Much of this site on the MIP18 family-like domain-containing protein is made of loops, where prolines and other nonpolar side chains lie among acidic residues and exposed backbone. A binder has to cover the greasy surface without stranding polar groups that would otherwise bond to water.

Target sequence: MVTKEEVIEVLKSCYDPEIPINIIDLGLVYGIEIKEDRVHIKMTLTAPGCPMGGLIAEDVKRKVEAIKGVKEAEVELVWEPPWTPDRISEDAMRKITE

Starting minibinder, 87 residues: SIDAFLSPAEIEALKRALMREAVRRVSAAAEAMGFSPEIKRRLKRNYKKMLEELYEMHKGVSVSLFEVAVRRAAEFFKRIVPRIKRQ

Structure prediction before any mutation:
Amino acid sequence: MVTKEEVIEVLKSCYDPEIPINIIDLGLVYGIEIKEDRVHIKMTLTAPGCPMGGLIAEDVKRKVEAIKGVKEAEVELVWEPPWTPDRISEDAMRKITE
Amino acid sequence: SIDAFLSPAEIEALKRALMREAVRRVSAAAEAMGFSPEIKRRLKRNYKKMLEELYEMHKGVSVSLFEVAVRRAAEFFKRIVPRIKRQ
């Protein structure tokens, strides 16, 4: 059975198409739900109306489905609560300012 | 789209001009926030690096779509400035 930790590690390889920082460090992932071999990911974007939003969701789906033991991944894009910069990890903020 | 009427060199020049204007706007914002000269240099350098990565990611897209991407990246930087200031 796939673990949440395995999913998070893969999500760290997924990058926002406008901000070259991974979606975990940007704080875009709101939830990860695993039921046997199916994974559901709830995530947002830094601002609504991104023309590249579908590409992120498809990239996440594809990479999570490539994990051994995952049969299907579903990506749900949500807009509530709206993302704010306070969700950016301390490590990512340090790198932006270094 | 307007890209159909432009040479590859003209497309590159327009994309580079959009990047330069974005850097000028971000530099002005950092100056207005009163950051130290060292922090301003680091922010400018890191923002320019981010724009180069964005340019490479969008090499095959229209000038219009690239302009949207650059503008949204500039807005992201402006949104994080207050958090930088608190550190």

All complexes described here were modelled, and the binding outcomes are predictions drawn from them rather than measurements. The binder faced the target with its second and third helices. Each round made one or more substitutions in the parent sequence, meaning the best design up to that point, and was judged against it.

## Round 1: F76Y

Binder F76, on helix 3, lay against target I19, L26, T46, W83 and I88. With tyrosine in its place, computed binding went down sharply, and the parent sequence was kept. The variant could not be placed reliably on the target. Tyrosine adds only a hydroxyl, so this largely nonpolar pocket may have lacked room or a bonding partner at the tip of the ring.

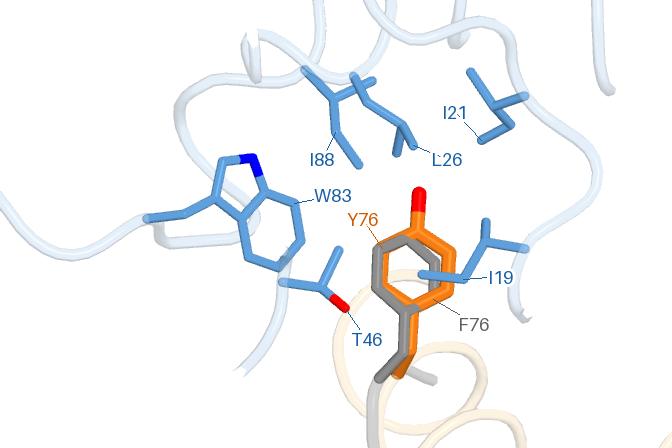
F76Y among target I19, L26, T46, W83 and I88, with the old side chain gray, the new one orange and target residues blue. In every panel, a dashed line is a polar contact in that particular model; only those that persist from model to model count as bonds in the text.

## Round 2: I80H

One turn along helix 3, histidine replaced binder I80, which touched target P85 and I96. The substitution was predicted to be severely damaging and was dropped. No dependable bound arrangement emerged. A flat, polar imidazole was probably a poor match for a surface that had been covered by branched hydrocarbon.

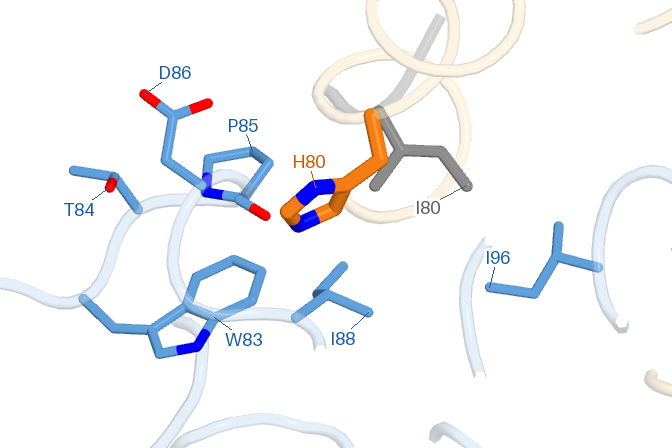
I80H overlaid on the parent's pose, near target W83, P85, I88 and I96.

## Round 3: R45L/R72V

Two binder arginines became nonpolar. R45 had hydrogen-bonded to the backbone of target E98. R72 had formed a salt bridge with target E18, touched C50 and bonded to the backbone of A47 and P48. Predicted affinity was about the same, and the parent sequence stayed. L45 made no lasting contact, while V72 only rested against E18. The arginines' polar bonds may have done little more than repay the cost of shedding water and immobilizing long side chains.

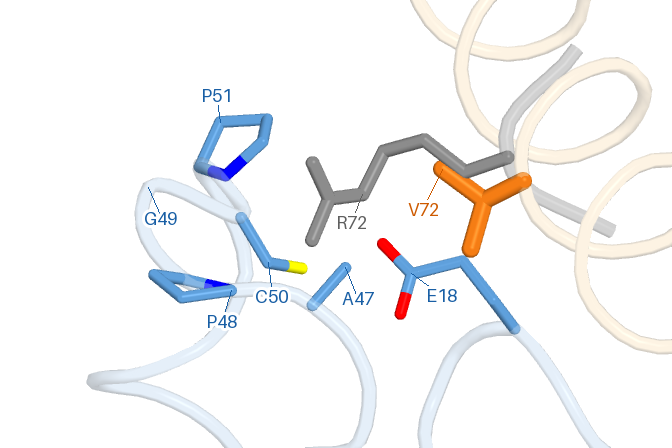
R72V beside target E18, A47, P48 and C50.

## Round 4: L43M

Binder L43, on helix 2, only grazed target I96 and T97. Changing it to methionine left computed binding essentially level, and leucine was retained. M43 had no consistent target contact, which suggested that this exchange of similar nonpolar residues lay too far toward the margin to matter.

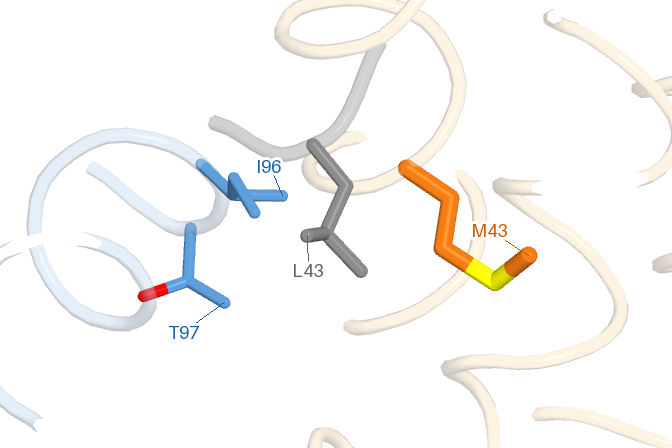
L43M near target I96 and T97.

## Round 5: R45H

Histidine took the place of binder R45, the helix 2 residue bonded to the backbone of target E98. The substitution was predicted to be tolerated but was not carried forward. Like leucine before it, H45 did not engage the target steadily, so the backbone bond appeared dispensable.

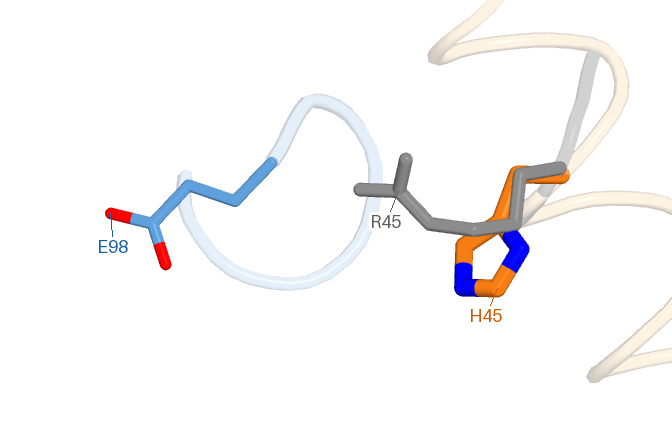
R45H next to target E98.

## Round 6: R72L

Binder R72, with its links to target E18, A47, P48 and C50, was now changed alone, to leucine. Predicted affinity hardly moved, and the parent sequence stood. L72 leaned on E18 without the salt bridge or backbone bonds, and binder L65 lost target P51. As with valine, simple packing against E18 seemed enough to stand in for arginine.

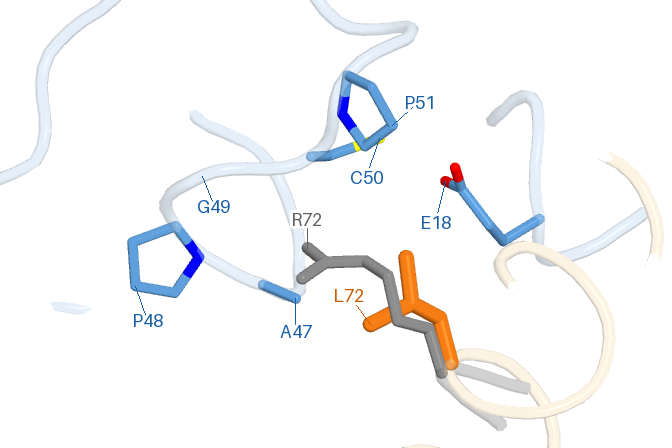
R72L with target E18 and the loop from A47 to P51.

## Round 7: F76T

Threonine replaced binder F76 in the pocket lined by target I19, L26, T46, W83 and I88. Computed binding went up greatly, and the variant became the parent sequence.

T76 kept I19, T46 and W83 but no longer reached L26 or I88. Elsewhere, binder R42, H58 and L65 gained contacts with target T97, P17 and M52, respectively, although binder I80 lost target I96 and binder R86 lost its salt bridge to target D86. A smaller residue may have let the helices settle more comfortably, which would also fit the result for the bulkier tyrosine.

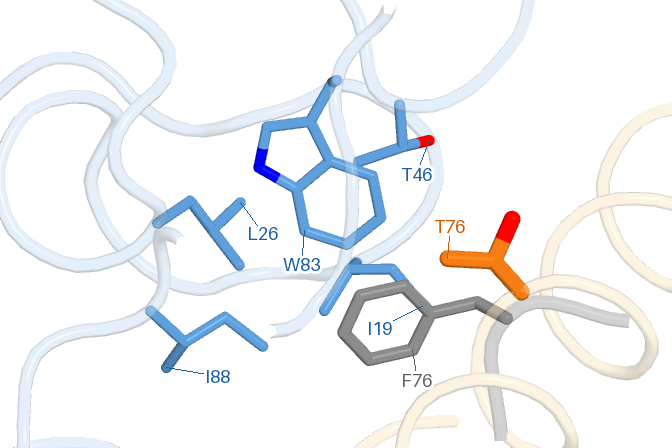
F76T surrounded by target I19, L26, T46, W83 and I88.

## Round 8: R83K

Binder R83, late in helix 3, bonded to the backbone of target P85 and I88, paired with E90 and lay against P85, D86 and M93. With lysine there, predicted affinity was much lower, so arginine stayed. K83 preserved the packing and formed a salt bridge with D86 instead, but the backbone bonds disappeared. Positive charge alone seemed insufficient: arginine's broad guanidinium can donate hydrogen bonds across a span that lysine's single amine cannot.

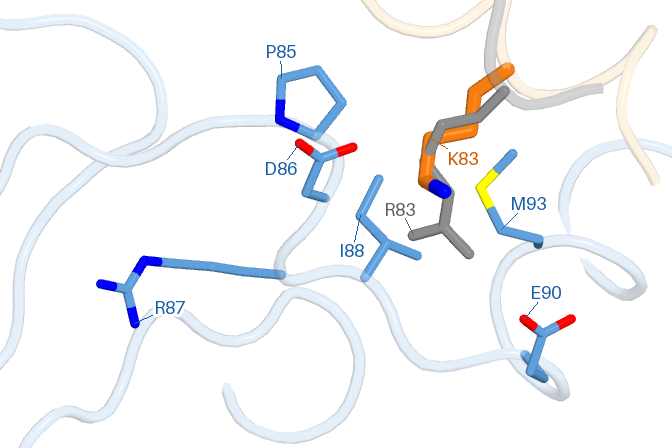
R83K among target P85, D86, I88, E90 and M93.

## Round 9: I80S

Serine was substituted for binder I80, which in this parent sequence sat against target P85, I88 and M93. Computed binding went down steeply, and the variant was set aside. Its position on the target was too uncertain to read contacts from. Together with histidine, the small, polar serine pointed to a need for nonpolar bulk here.

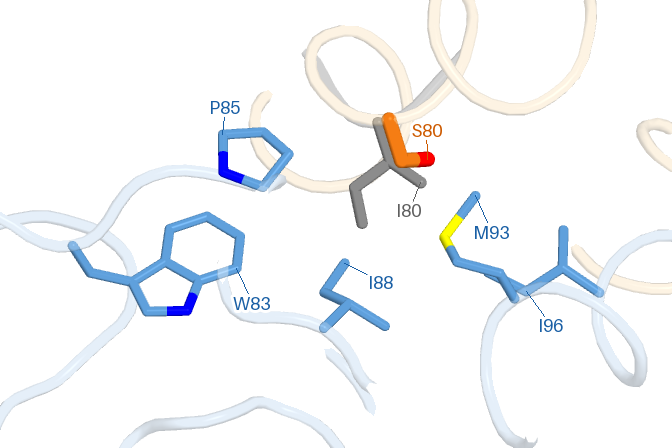
I80S overlaid on the parent's pose, near target P85, I88 and M93.

## Round 10: R83V

Binder R83, the partner of target E90 and of the P85 and I88 backbone, was changed to valine. This was predicted to be highly damaging and was not kept. V83 still touched target P85 and M93, but its side chain could form no polar bonds. A regained salt bridge between binder R86 and target D86 did not compensate. The likely cause, shared with lysine, was the loss of arginine's hydrogen-bond network.

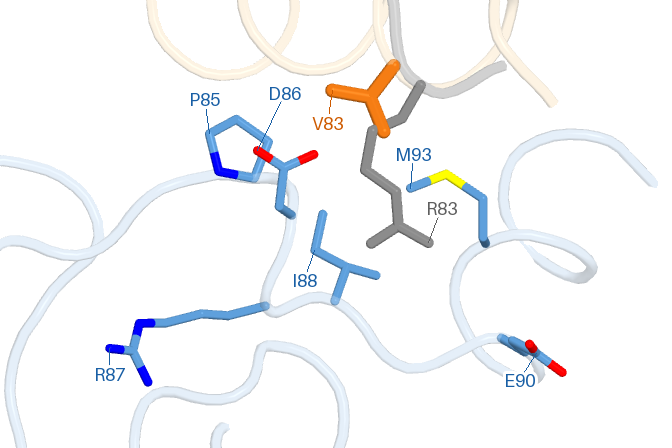
R83V facing target P85, D86, I88, E90 and M93.

## Round 11: A73N

Asparagine replaced binder A73, a helix 3 residue resting against target E18. Predicted affinity was much higher, and A73N joined F76T in the parent sequence. N73 hydrogen-bonded to the backbone of E18, while binder H58 lost target P17 and binder L65 lost target P51 and M52. The short amide probably satisfied an exposed loop backbone group that a methyl could only cover.

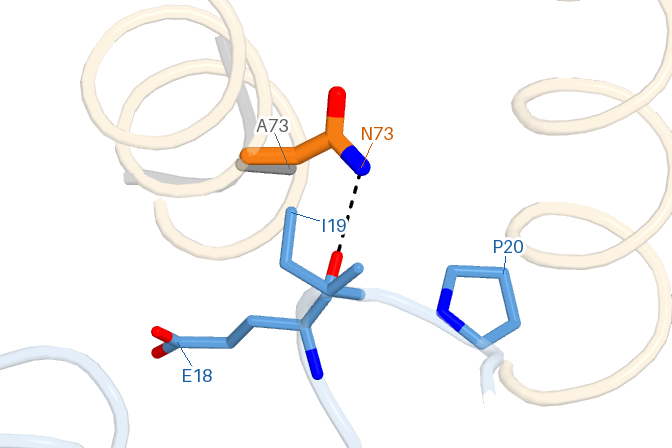
A73N beside target E18, I19 and P20.

## Round 12: A69I/V81L

Binder A69 and V81, both on helix 3 and neither in regular contact with the target, were enlarged to isoleucine and leucine. The pair was predicted to be advantageous and was carried forward.

I69 just brushed target P17 and M52, and L81 remained out of steady contact. Binder H58 shifted from target M52 to P17, and binder L65 regained target P51. A subtle change in helix packing was plausible, but the contacts gave no clear explanation, and neither substitution could be credited alone.

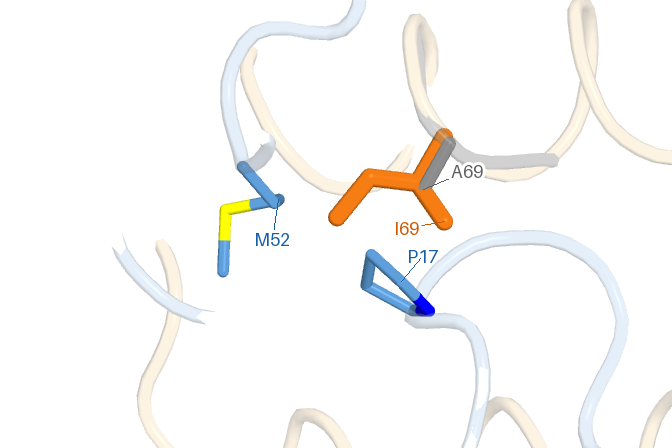
A69I near target P17 and M52.

## Round 13: N46K

On helix 2, lysine replaced binder N46, which touched target I96 and bonded to its backbone. Computed binding was effectively unchanged, and asparagine was retained. K46 still touched I96 and reached the backbone of target K95 and E98, while binder R45 lost its own bond to E98. The new bonds seemed to have been an even trade for the old.

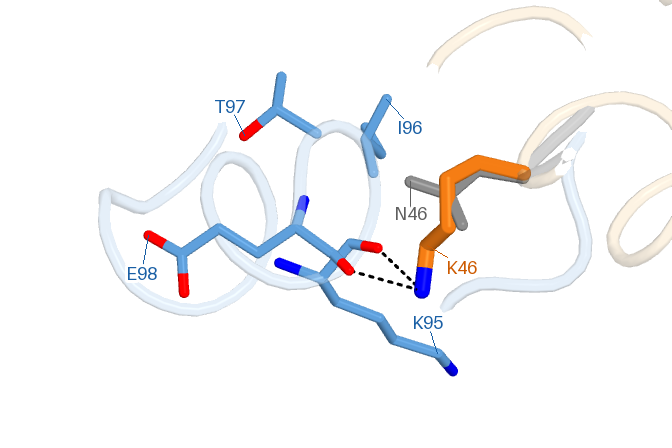
N46K alongside target K95, I96, T97 and E98.

## Round 14: E53S

Binder E53, on helix 2 against target P20, was shortened to serine. The substitution was predicted to be tolerated, with no change of parent sequence. S53 still met P20, and binder I69 settled against target M52. Proline offers no charge to pair with, so the carboxylate had probably contributed little.

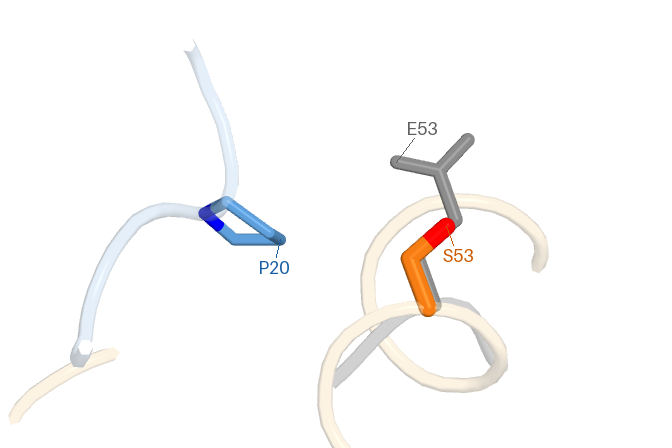
E53S next to target P20.

## Round 15: N46E/L54R

Two charges were introduced on binder helix 2: glutamate at N46, which bonded to the backbone of target I96, and arginine at L54, which lay against target E18. Predicted affinity was far lower, and both were discarded.

E46 lost the backbone bond and sat against target E98. R54 bonded to the backbone of target D16 and P17, but binder M57 lost its hold on P17 and P20. Repulsion between the glutamates, crowding by the arginine, or both could have been responsible.

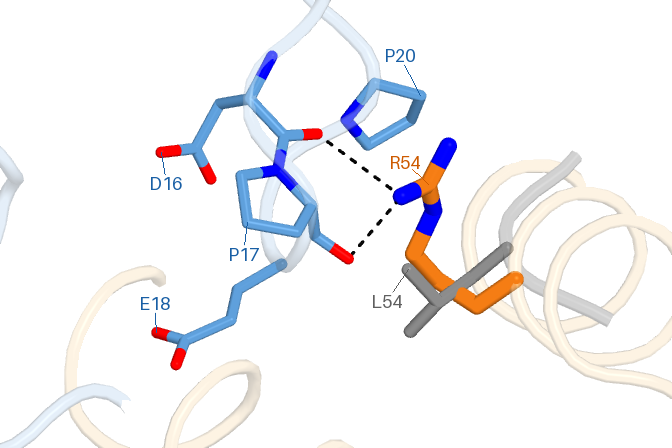
L54R with target D16, P17, E18 and P20.

## Round 16: M57I/R72S

Binder M57, which covered target P17 and P20, became isoleucine, and binder R72, which spanned target E18 and the loop from A47 to P51, became serine. Computed binding went down, and the parent sequence was kept.

I57 only skimmed P20, while S72 hydrogen-bonded to E18 but no longer reached the other loop. Earlier tolerance at position 72 made the lost proline packing a reasonable suspect. However, serine is smaller and more polar than valine or leucine, and neither substitution was tested alone.

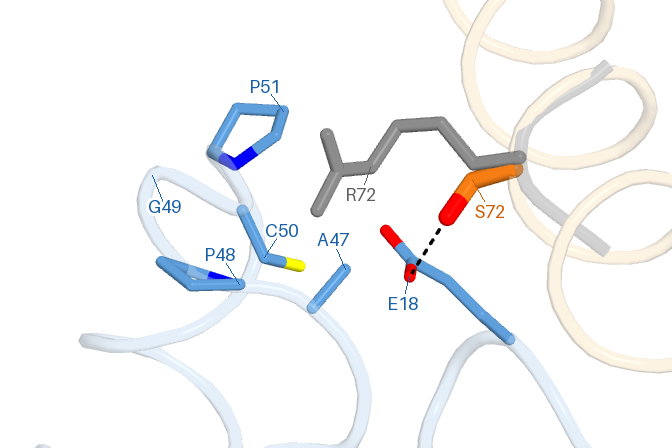
R72S beside target E18, A47, P48, C50 and P51.

## Round 17: A9G/V68T

Glycine replaced binder A9, on helix 1 with no regular target contact, and threonine replaced binder V68, on helix 3 against target P51. Predicted affinity stayed about level, and neither was adopted. G9 remained uninvolved, and T68 kept the P51 contact, probably because threonine has nearly the same shape as valine.

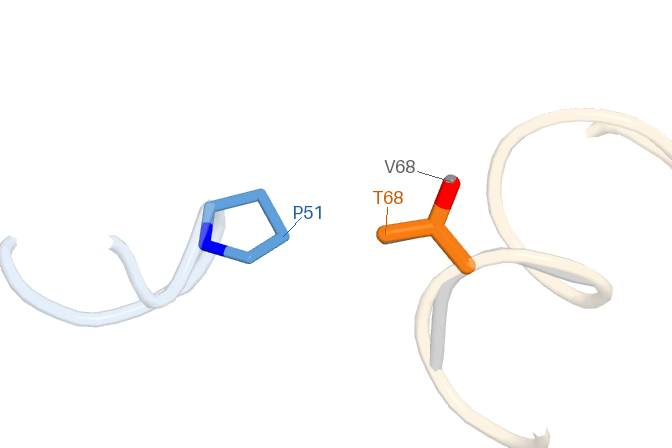
V68T next to target P51.

## Round 18: E53D

Binder E53, the neighbor of target P20, was changed to aspartate, which carries the same charge on a shorter chain. Computed binding showed no real change, and glutamate stayed. As with serine, the P20 contact persisted and binder I69 gained target M52, suggesting that side-chain length mattered little here.

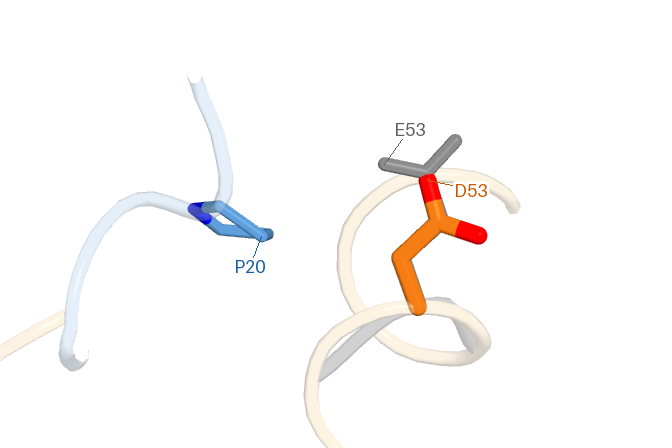
E53D beside target P20.

## What the predictions favor

The best design was the parent sequence from round 12, which carried A69I/A73N/F76T/V81L. Its predicted affinity was far higher than that of the start, and its interface was modelled with confidence.

Final sequence: SIDAFLSPAEIEALKRALMREAVRRVSAAAEAMGFSPEIKRRLKRNYKKMLEELYEMHKGVSVSLFEVIVRRNAETFKRILPRIKRQ

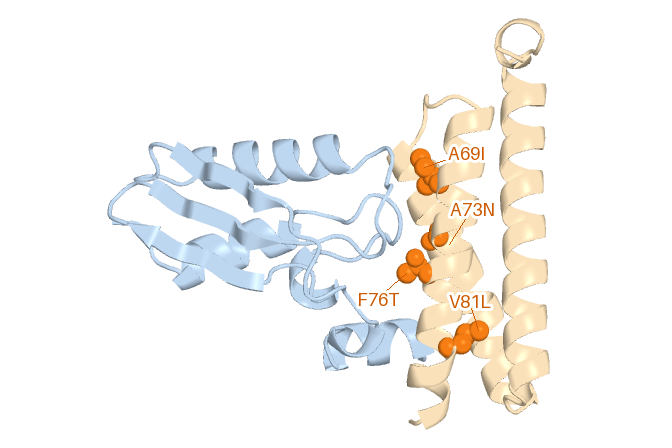
The final complex, with the target pale blue, the binder pale orange and side chains that differ from the start as orange spheres.

The predictions placed the key positions along one face of binder helix 3. They favored asparagine at 73 to bond to the backbone of target E18, and a compact threonine at 76 against target I19, T46 and W83. They also favored nonpolar isoleucine at 80 against target P85, I88 and M93, and arginine at 83 to link target E90 with the backbone of P85, D86 and I88. Isoleucine at 69 and leucine at 81 helped as a pair.

On binder helix 2, the predictions supported keeping L54 and M57 against the target's P17 to P20 loop and avoiding glutamate at 46, though that evidence came only from paired substitutions. Binder positions 43, 45, 53 and 68 accepted the replacements tried, as did 46 with lysine and 72 with valine or leucine, despite the extensive contacts of R72. The clearest things to avoid, by computed binding, were aromatic bulk at 76, polar side chains at 80 and the loss of arginine at 83, even to another positive residue.